# Fitting a minibinder to polyribonucleotide nucleotidyltransferase

How do you cover a greasy surface without stranding the polar groups scattered across it? This site on bacterial polyribonucleotide nucleotidyltransferase mixes isoleucines and phenylalanines with serines, charged side chains and exposed loop backbone. Burying hydrocarbon is generally favorable, but a polar group that loses its water needs a new partner.

The target sequence is: MRTFETDFGGKKLKVEIDRMAELANGAALVRLGQTAVLATAVISKKMREGIDFFPLVVDYEERFYAAGRIKGSRFMKREGRASDEAILTSRLIDRGIRPRFDQRSRNEVQIVATALSFDNENDPDIAALIATSIALSISNIPFEGPISSVRIARLNGKLAFNPTYEERNASDFEILISGTEERINMIERRRS

The starting minibinder, 64 residues long, is: MSVIDKAEASGEDKILLKKVKKQMSDKEFKKLKKEAENMSPEEFQNKLVDLRLEKFSKMLKSLQ

A model of the two together, with the target as the first chain:
């Protein structure tokens, strides 16, 4: 297992990586503060028949009680609501990475992003996007990354990069930008 | 046969090597090939991964 650290919008990003021994797999555990997300990437050797689109599957889940078998999620506070927010995060990851694949490919790519801890400061969605990008980029999976993302909020007339939840709640708008050095893949605007 | 020749021929690291080749100049890649002559297959794979992580780090700095 190998580790890596770098600066990310004024915060330290800690990464632990592993290459699976087969099928061009990759994995990355990313920590932003005490928020941690594990992403794994797998590509099928078999082409799917009879489809006219690139088969990409992105799953996102939260297991904040990962030491036990109790599945925990910050979204579980409202009965029947946790899956909706996790689905939104999985779609965010999908939108961020999908443009960097060959759309003619018919080998299924599966991403599983699992949030293992949440510090109530750093949103797991950014960490999940970054972990997914790293897992793909170090693997033998065809992917024209790496990509990164950054959240920008305007707080009292000033821009805050990678804001905390408190800063986001006090802001008058926020956007999430994903892309490469040369291209923007996705812009997600969120109204508070 | 060198580790880099094996990677180009095999499917296991072929695409990872292609990614690394795209991120560097021909001069830099020639230097990598020379360095690889003294590497085990595992050392070479780790070097390729390190180069991808360096690319990611540079991208993060450019986007801030």
């Amino acid at each position: 297992m190998r580790t890596f650290e770098t600066d990310f919008g004024g915060k330290k990003l800690k990464v632990e990586i592993d290459r699976m021994a087969e099928l061009a797999n990759g994995a990355a555990l990313v920590r932003l503060g005490q928020t941690a997300v594990l992403a794994t990437a797998v590509i099928s050797k078999k082409m799917r028949e009879g489809i006219d689109f690139f088969p990409l599957v992105v799953d996102y889940e939260e297991r904040f009680y990962a030491a036990g078998r109790i599945k925990g999620s910050r979204f579980m506070k409202r009965e029947g609501r946790a899956s909706d927010e996790a689905i939104l995060t999985s779609r965010l990851i999908d939108r961020g990475i999908r443009p960097r694949f060959d759309q003619r490919s018919r080998n299924e790519v599966q991403i599983v992003a699992t949030a293992l801890s949440f510090d109530n400061e750093n949103d797991p969605d950014i960490a999940a996007l970054i972990a997914t990008s790293i897992a793909l980029s170090i693997s033998n999976i065809p992917f024209e990354g790496p990509i990164s993302s950054v959240r920008i909020a305007r707080l009292n007339g000033k821009l805050a990069f990678n804001p905390t939840y408190e800063e986001r709640n006090a802001s008058d708008f926020e956007i999430l930008i994903s892309g490469t050095e040369e291209r923007i893949n996705m812009i997600e605007r969120r109204r508070s | 046969m060198s580790v880099i020749d094996k990677a180009e021929a095999s499917g296991e690291d072929k695409i990872l090597l292609k990614k690394v080749k795209k991120q560097m100049s021909d001069k830099e890649f020639k230097k990598l090939k020379k360095e690889a002559e003294n590497m085990s297959p595992e050392e070479f794979q780790n070097k390729l991964v390190d180069l991808r992580l360096e690319k990611f780090s540079k991208m993060l700095k450019s986007l801030q």

Every structure and binding effect here comes from computation rather than measurement. Each step applies a set of swaps, always in the binder, to the incumbent, the best design so far.

At the start, the binder's helix 4 lies across the target's strands and the helix bearing Ile134 and Ile138. The binder's helix 2 and the loop leading into it meet the target around Asn140.

## Helix 4 and the approach to helix 2

### Step 1

Q: What is the expected outcome of Val49→Glu, Leu53→Phe and Leu63→Pro?

A: Binding is likely to be greatly impaired, and no reliable complex emerges. In the incumbent, Val49 and Leu53 rest against target Ile138, with Leu53 also reaching target Phe4 and Ile17. Charge or extra bulk may disturb this oily patch, and proline may fray the helix end.

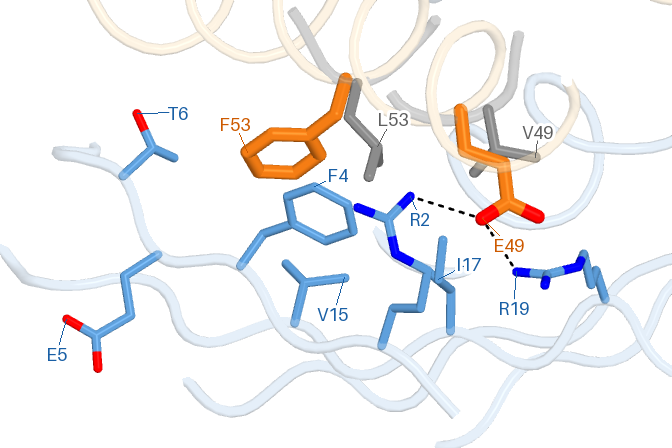
Leu53→Phe and Val49→Glu near target Phe4, Ile17 and Arg19, with old side chains gray, new ones orange and target residues blue. Only one of the repeated predictions is pictured each time, with dashes for its possible hydrogen bonds; some don't hold up in repeat predictions, and the text doesn't count them.

### Step 2

Q: How should Ile15→Thr, Leu16→Ile and Phe56→Leu rank against the incumbent?

A: Far below it in predicted binding, with no trustworthy placement. Before the swaps, binder Ile15 covers target Asn140 and Pro142, Leu16 meets target Ile138, and Phe56 sits among target Leu13, Ile130, Ile134 and Pro146. Modest changes to both helices may add up.

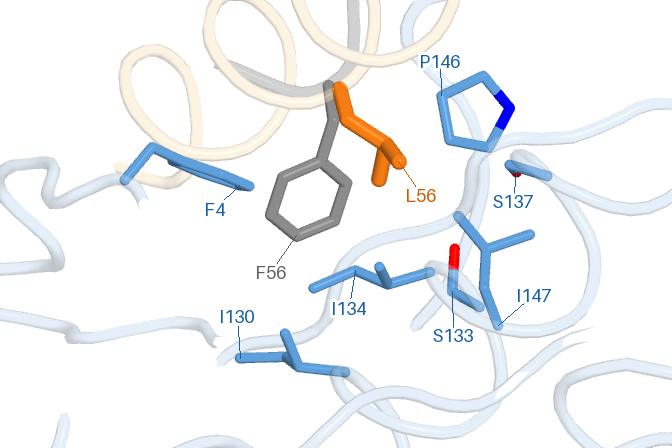
Phe56→Leu among target Ile130, Ile134 and Pro146.

### Step 3

Q: True or false: Glu12→Ile, Ile15→Thr and Val49→Thr change binding very little?

A: False; predicted binding deteriorates sharply, and the pose becomes uncertain. Threonine puts hydroxyls where binder Ile15 and Val49 offer hydrocarbon to target Pro142 and Ile138, which could make burial costly. Binder Glu12 bonds to target Asn140 through its backbone, so that swap is harder to read.

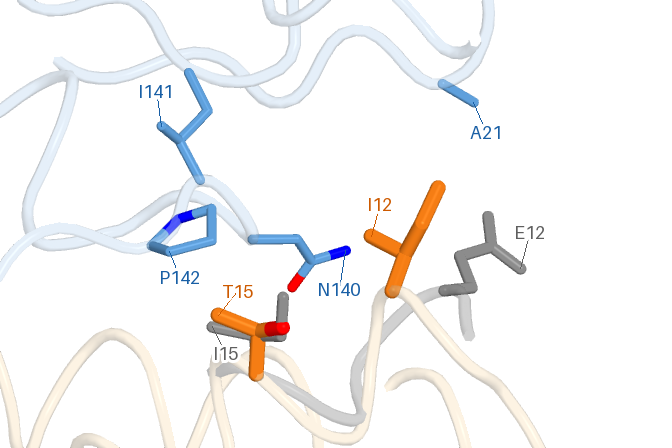
Ile15→Thr and Glu12→Ile beside target Ala21, Asn140 and Pro142.

### Step 4

Q: What is the binding outcome of Ile15→Ser, Ser40→Asp and Phe56→Leu?

A: A large predicted reduction, without a dependable pose. Binder Ser40 has no lasting contact with the target, so suspicion falls on the smaller side chains at 15 and 56, which may leave target Pro142 and Ile134 less well covered.

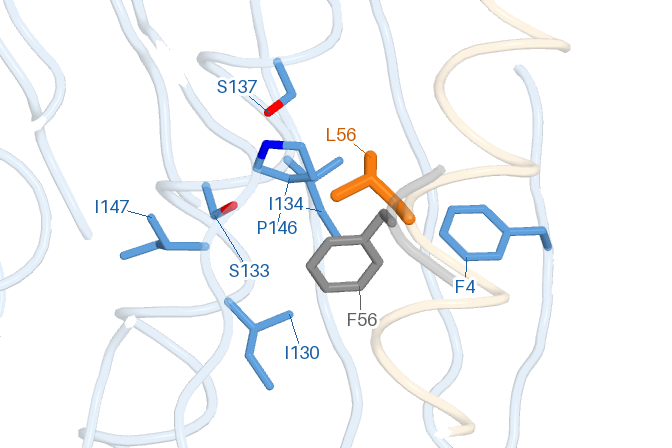
Phe56→Leu with target Phe4, Ser133 and Ile134.

### Step 5

Q: Do Glu12→Tyr, Leu53→Arg and Ser57→Val make a better binder?

A: No, a much worse one is predicted, and its position is unresolved. Arginine brings charge to the spot where binder Leu53 meets target Phe4, Ile17 and Ile138. Valine lacks the hydroxyl of binder Ser57, which hydrogen-bonds to target Thr6. Either could contribute.

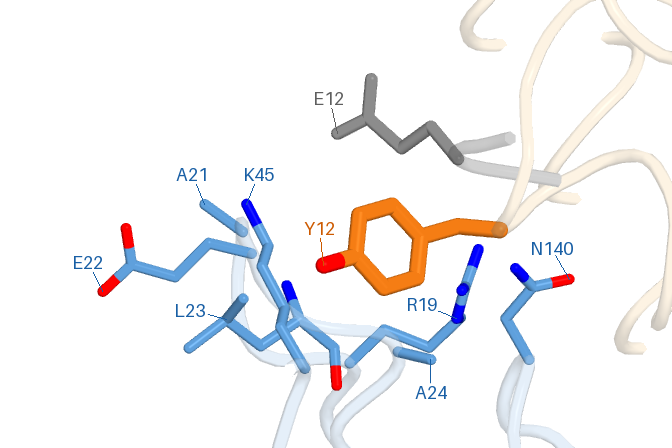
Glu12→Tyr, laid onto the earlier design's pose, near target Arg19, Ala21 and Asn140.

## The polar rim and the binder's tail

### Step 6

Q: Could Asp13→Ser, Leu16→Ile and Asp50→Glu strengthen binding?

A: No, they likely weaken it greatly. Binder Ile16 keeps leucine's contacts with target Ile138 and Asn140. However, Ser13 gives up the salt bridge to target Arg19, and Glu50 only grazes target Arg2, with which aspartate pairs. These lost pairings may explain the drop. Notice that keeping a charge does not guarantee keeping its salt bridge.

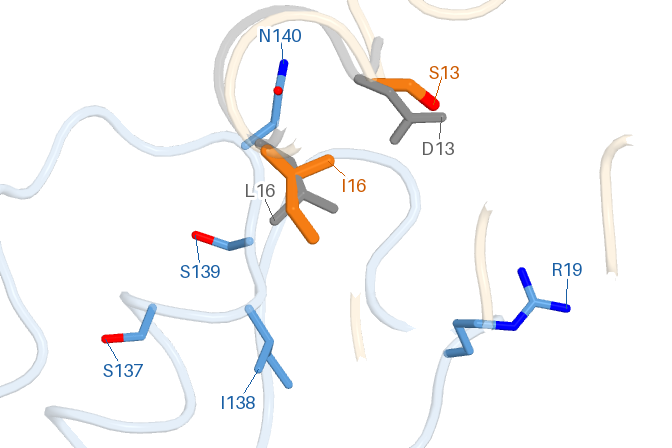
Leu16→Ile and Asp13→Ser near target Arg19, Ile138 and Asn140.

### Step 7

Q: What should we expect from Asp50→Leu and Gln64→Leu?

A: Binding is likely much poorer, and no convincing complex forms in the model. A leucine side chain can replace neither the salt bridge from binder Asp50 to target Arg2 nor the hydrogen bond from Gln64 to the backbone of target Asp7.

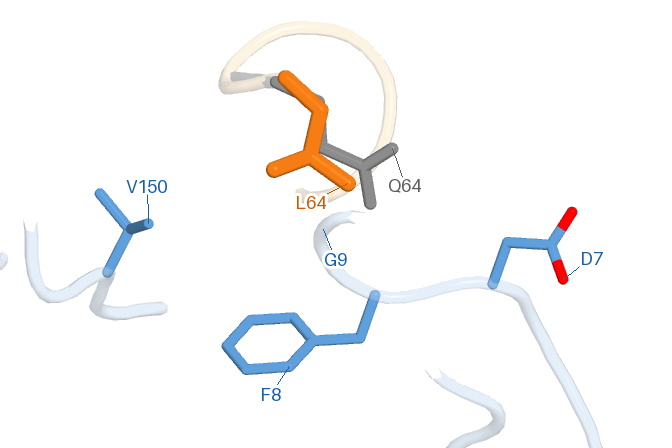
Gln64→Leu, overlaid on the earlier design's pose, beside target Asp7, Phe8 and Gly9.

### Step 8

Q: Where do Glu12→His, Lys61→His and Gln64→Ile place the design?

A: Below the incumbent in predicted binding. Binder His12 adds contact with target Ala21, His61 hydrogen-bonds to target Thr6, and Ile64 trades the bond to target Asp7 for packing against target Phe8 and Phe161. Meanwhile, binder Lys14, Leu53 and Ser57 lose their links to target Asn140, Ile138 and Thr6, respectively. The losses apparently outweigh the gains.

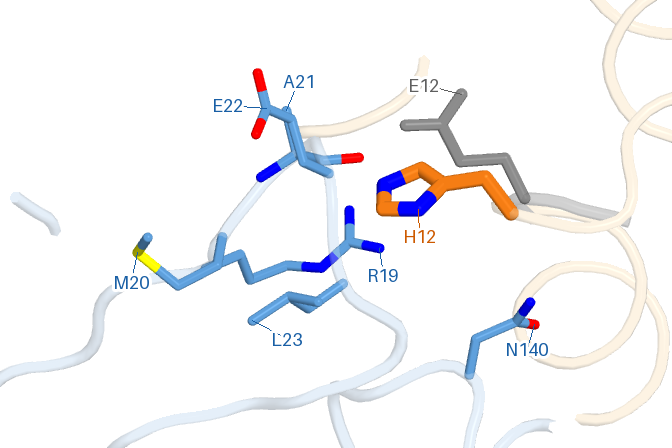
Glu12→His next to target Arg19, Ala21 and Asn140.

## Along the face of helix 4

### Step 9

Q: True or false: Leu16→Lys, Arg52→Pro and Leu60→Asn leave binding much as it is?

A: False; modelled binding falls steeply, leaving no credible pose. Binder Leu16 and Leu60 cover target Ile138 and Phe8, surfaces ill suited to polar replacements. Proline cannot reproduce the bonds from binder Arg52 to the backbone of target Ser137 and Gly145, and it may kink the helix.

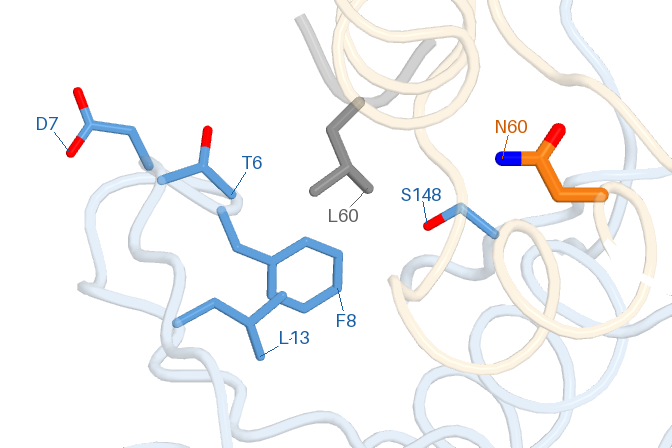
Leu60→Asn, placed on the earlier design's pose, near target Thr6, Phe8 and Leu13.

### Step 10

Q: What happens to binding with Gln45→Asp and Phe56→Trp?

A: A large reduction is predicted, and the docking is uncertain. Tryptophan may be too big for the space that binder Phe56 fills beside target Ile130 and Ile134. Aspartate might seem a natural partner for target Arg19, which binder Gln45 touches, but there is no reliable structure to show such a pairing.

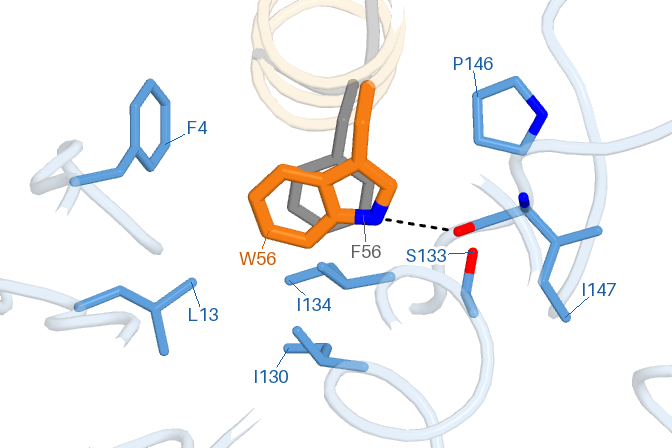
Phe56→Trp among target Leu13, Ile130, Ile134 and Pro146.

### Step 11

Q: Do Gln45→Tyr, Asn46→Trp and Gln64→Asn improve the binder?

A: No, it is predicted to be about the same, so the starting design stays the incumbent. Binder Tyr45 still lies against target Arg19. Trp46 spreads over target Arg2, Ile17 and Asp18 but loses the backbone bond to that arginine. Binder Asn64 lets go of target Asp7, and Leu53 of target Ile138, so the changes may cancel.

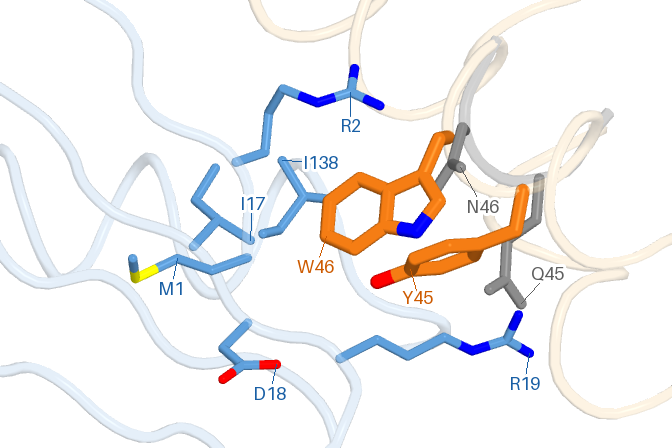
Asn46→Trp and Gln45→Tyr beside target Arg2, Ile17, Asp18 and Arg19.

### Step 12

Q: Could Asp13→Phe and Phe56→Gln tighten binding?

A: Yes, they likely do, and both carry forward. Binder Gln56 loses the ring's contacts with target Leu13 and Ile130 but retains those with Ile134 and Pro146, and it hydrogen-bonds to target Ser133 and the backbone of Ile147. Binder Leu60 now reaches target Ile130.

Binder Phe13 gives up the salt bridge to target Arg19 and only brushes target Asn140, to which binder Lys14 loses its bond. Satisfying polar groups within a greasy pocket is a plausible source of the gain, though neither swap is tested alone.

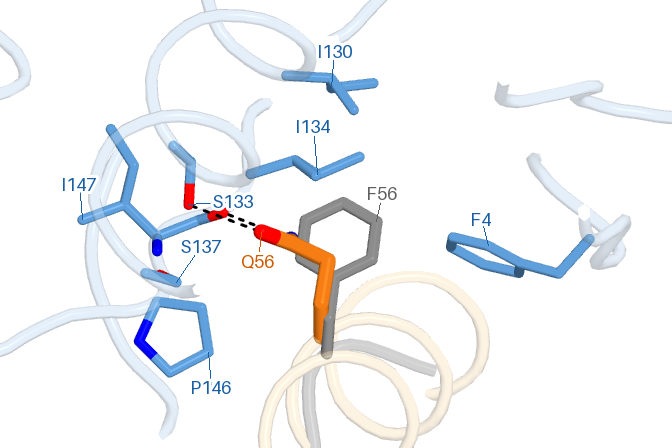
Phe56→Gln among target Ser133, Ile134, Pro146 and Ile147.

### Step 13

Q: What is the expected effect of Ser10→Gly and Gln56→Phe?

A: Binding is likely far weaker, with no settled pose. Restoring phenylalanine removes the amide that bonds to target Ser133 and Ile147. Yet the starting design docks with Phe56, so this may not be the whole story. Glycine could loosen the binder's loop, although Ser10 makes no sustained target contact.

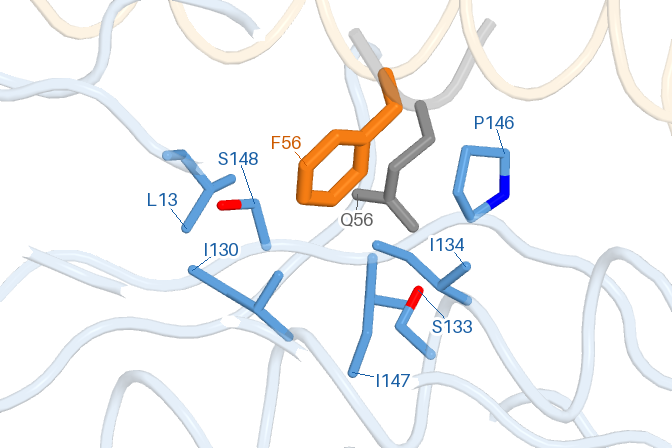
Gln56→Phe near target Ile130, Ser133 and Ile147.

## Helix 2 and the end of helix 4

### Step 14

Q: How should Ile15→Phe, Lys22→Arg and Leu63→Phe be ranked?

A: Above the incumbent in predicted binding, and all three are kept. Where binder Leu63 rests on target Ser148, Phe63 covers the target's strands from Ser148 to Val150 and Ile177 to Thr180. Binder Phe15 preserves the contacts with target Asn140 and Pro142, Arg22 maintains the incumbent's salt bridge to target Glu144, and Lys14 regains its bond to target Asn140. The broader packing at 63 is the most visible change, but credit belongs to the set.

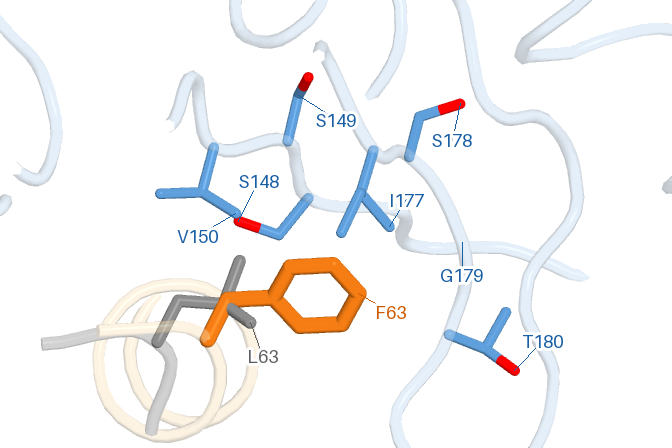
Leu63→Phe against target Ser148, Val150, Ile177 and Thr180.

### Step 15

Q: True or false: Lys19→Phe, Gln56→Met and Lys61→Asn make little difference?

A: False; computed binding worsens greatly. Binder Phe19 lies along target Pro142, Phe143 and Glu144 but forfeits lysine's hydrogen bonds to the backbone of target Leu136, Ser139 and Ile141. Met56 likewise occupies its pocket without bonding to target Ser133 or Ile147. Binder position 61 stays peripheral, while Phe63 shifts off target Ser178 and Gly179. Packing seems a poor substitute for those hydrogen bonds.

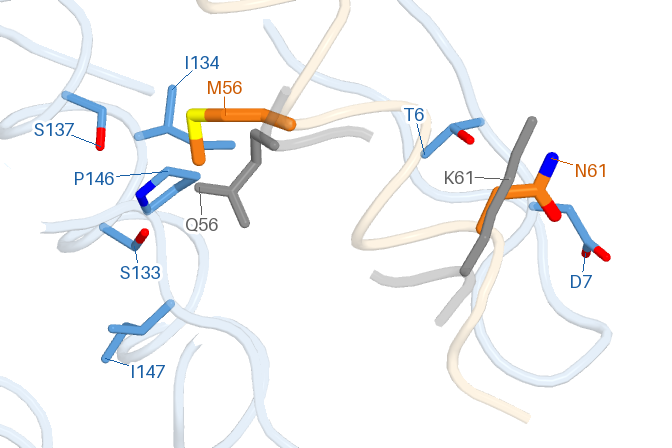
Gln56→Met and Lys61→Asn with target Thr6, Asp7, Ser133 and Ile147.

## Around target Asn140, Arg19 and Arg2

### Step 16

Q: What is the outcome of Phe13→Thr, Arg22→Lys and Gln23→Asn?

A: A predicted improvement, making this the new incumbent. Binder Thr13, like the phenylalanine before it, only skims the target. Lys22 keeps the salt bridge to target Glu144, and Asn23 gains a faint contact with target Gly145. These contacts do not explain the gain.

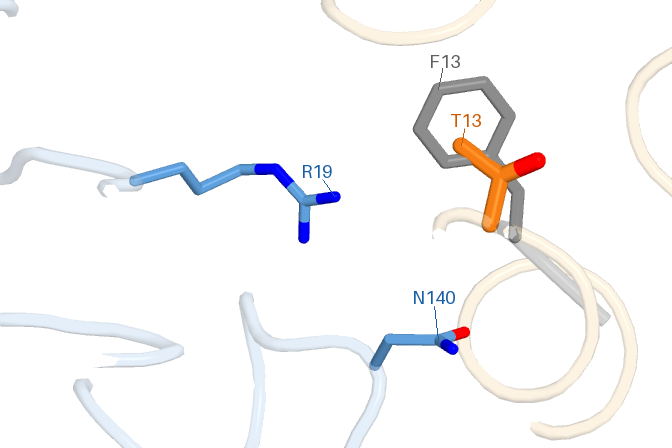
Phe13→Thr near target Arg19 and Asn140.

### Step 17

Q: Do Glu12→Ile, Asn46→Asp and Gln56→Leu give a better binder?

A: No, a far worse one by prediction, with no dependable placement. In the incumbent, Glu12 and Asn46 use their backbones to bond to target Arg19 and Arg2, so their swaps are hard to interpret. Leucine cannot make glutamine's bonds to target Ser133 and Ile147, which fits a preference for a polar tip at 56.

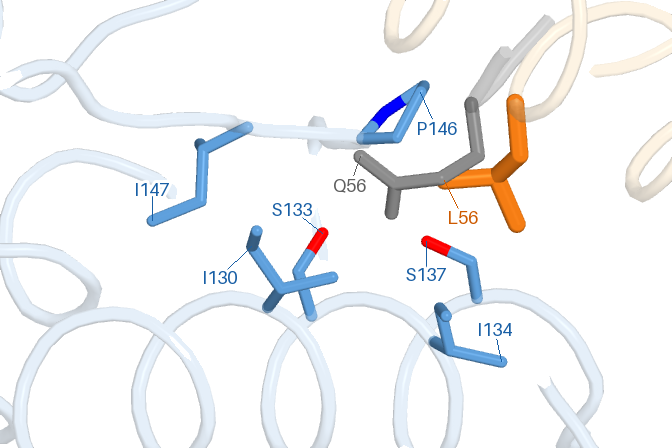
Gln56→Leu among target Ser133, Ile134 and Ile147.

### Step 18

Q: Could Leu16→Thr and Asn46→His boost binding?

A: No, they likely reduce it substantially, and the complex is poorly defined. Threonine offers target Ile138 less hydrocarbon than binder Leu16 does and is less comfortable in a helix. Histidine might also disturb the fit beside target Arg2.

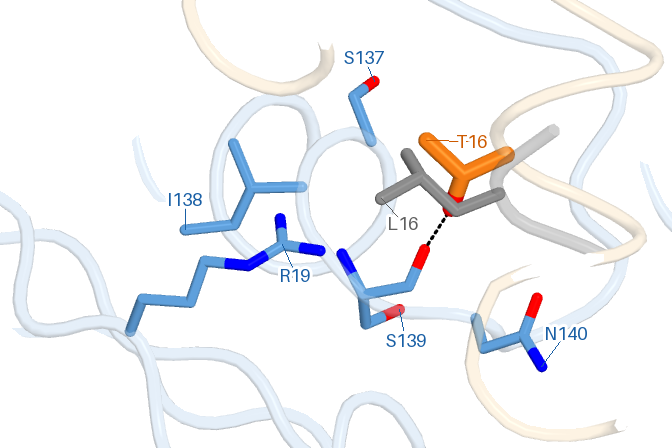
Leu16→Thr beside target Ile138, Ser139 and Asn140.

## The whole interface

The best design comes from step 16, and its predicted binding is far better than that of the start, with a confidently modelled interface. Its net swaps are Asp13→Thr, Ile15→Phe, Gln23→Asn, Phe56→Gln and Leu63→Phe.

Its sequence is: MSVIDKAEASGETKFLLKKVKKNMSDKEFKKLKKEAENMSPEEFQNKLVDLRLEKQSKMLKSFQ

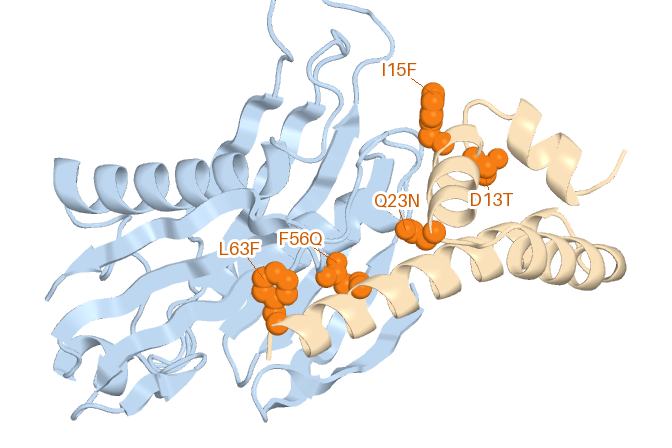
The final complex, with the target pale blue, the binder pale orange and side chains that differ from the start as orange spheres.

Because swaps always come in groups, the preferences of single positions are inferences. On binder helix 4, the predictions favor a hydrophobic stripe: Val49 and Leu53 against target Ile138, Met59 against target Pro146, Leu60 against target Phe8 and Ile130, and an aromatic ring at 63 across the target's strands. Within that stripe they favor glutamine at 56, which both packs and hydrogen-bonds to target Ser133 and Ile147.

On binder helix 2, they favor sizeable hydrophobic side chains at 15 and 16, whose backbones hold target Asn140. The favored designs also keep Lys19 and Arg52 as donors to the target's backbone, along with salt bridges from Asp50 to target Arg2 and from Lys22 to target Glu144. The salt bridge from binder position 13 appears dispensable.

The predictions disfavor designs with polar or charged side chains at binder positions 15, 16, 49, 53 or 60, with proline in helix 4, or with hydrophobic replacements for Lys19, Asp50 or Gln56. They favor covering the target's greasy patches while giving the polar groups among them a partner.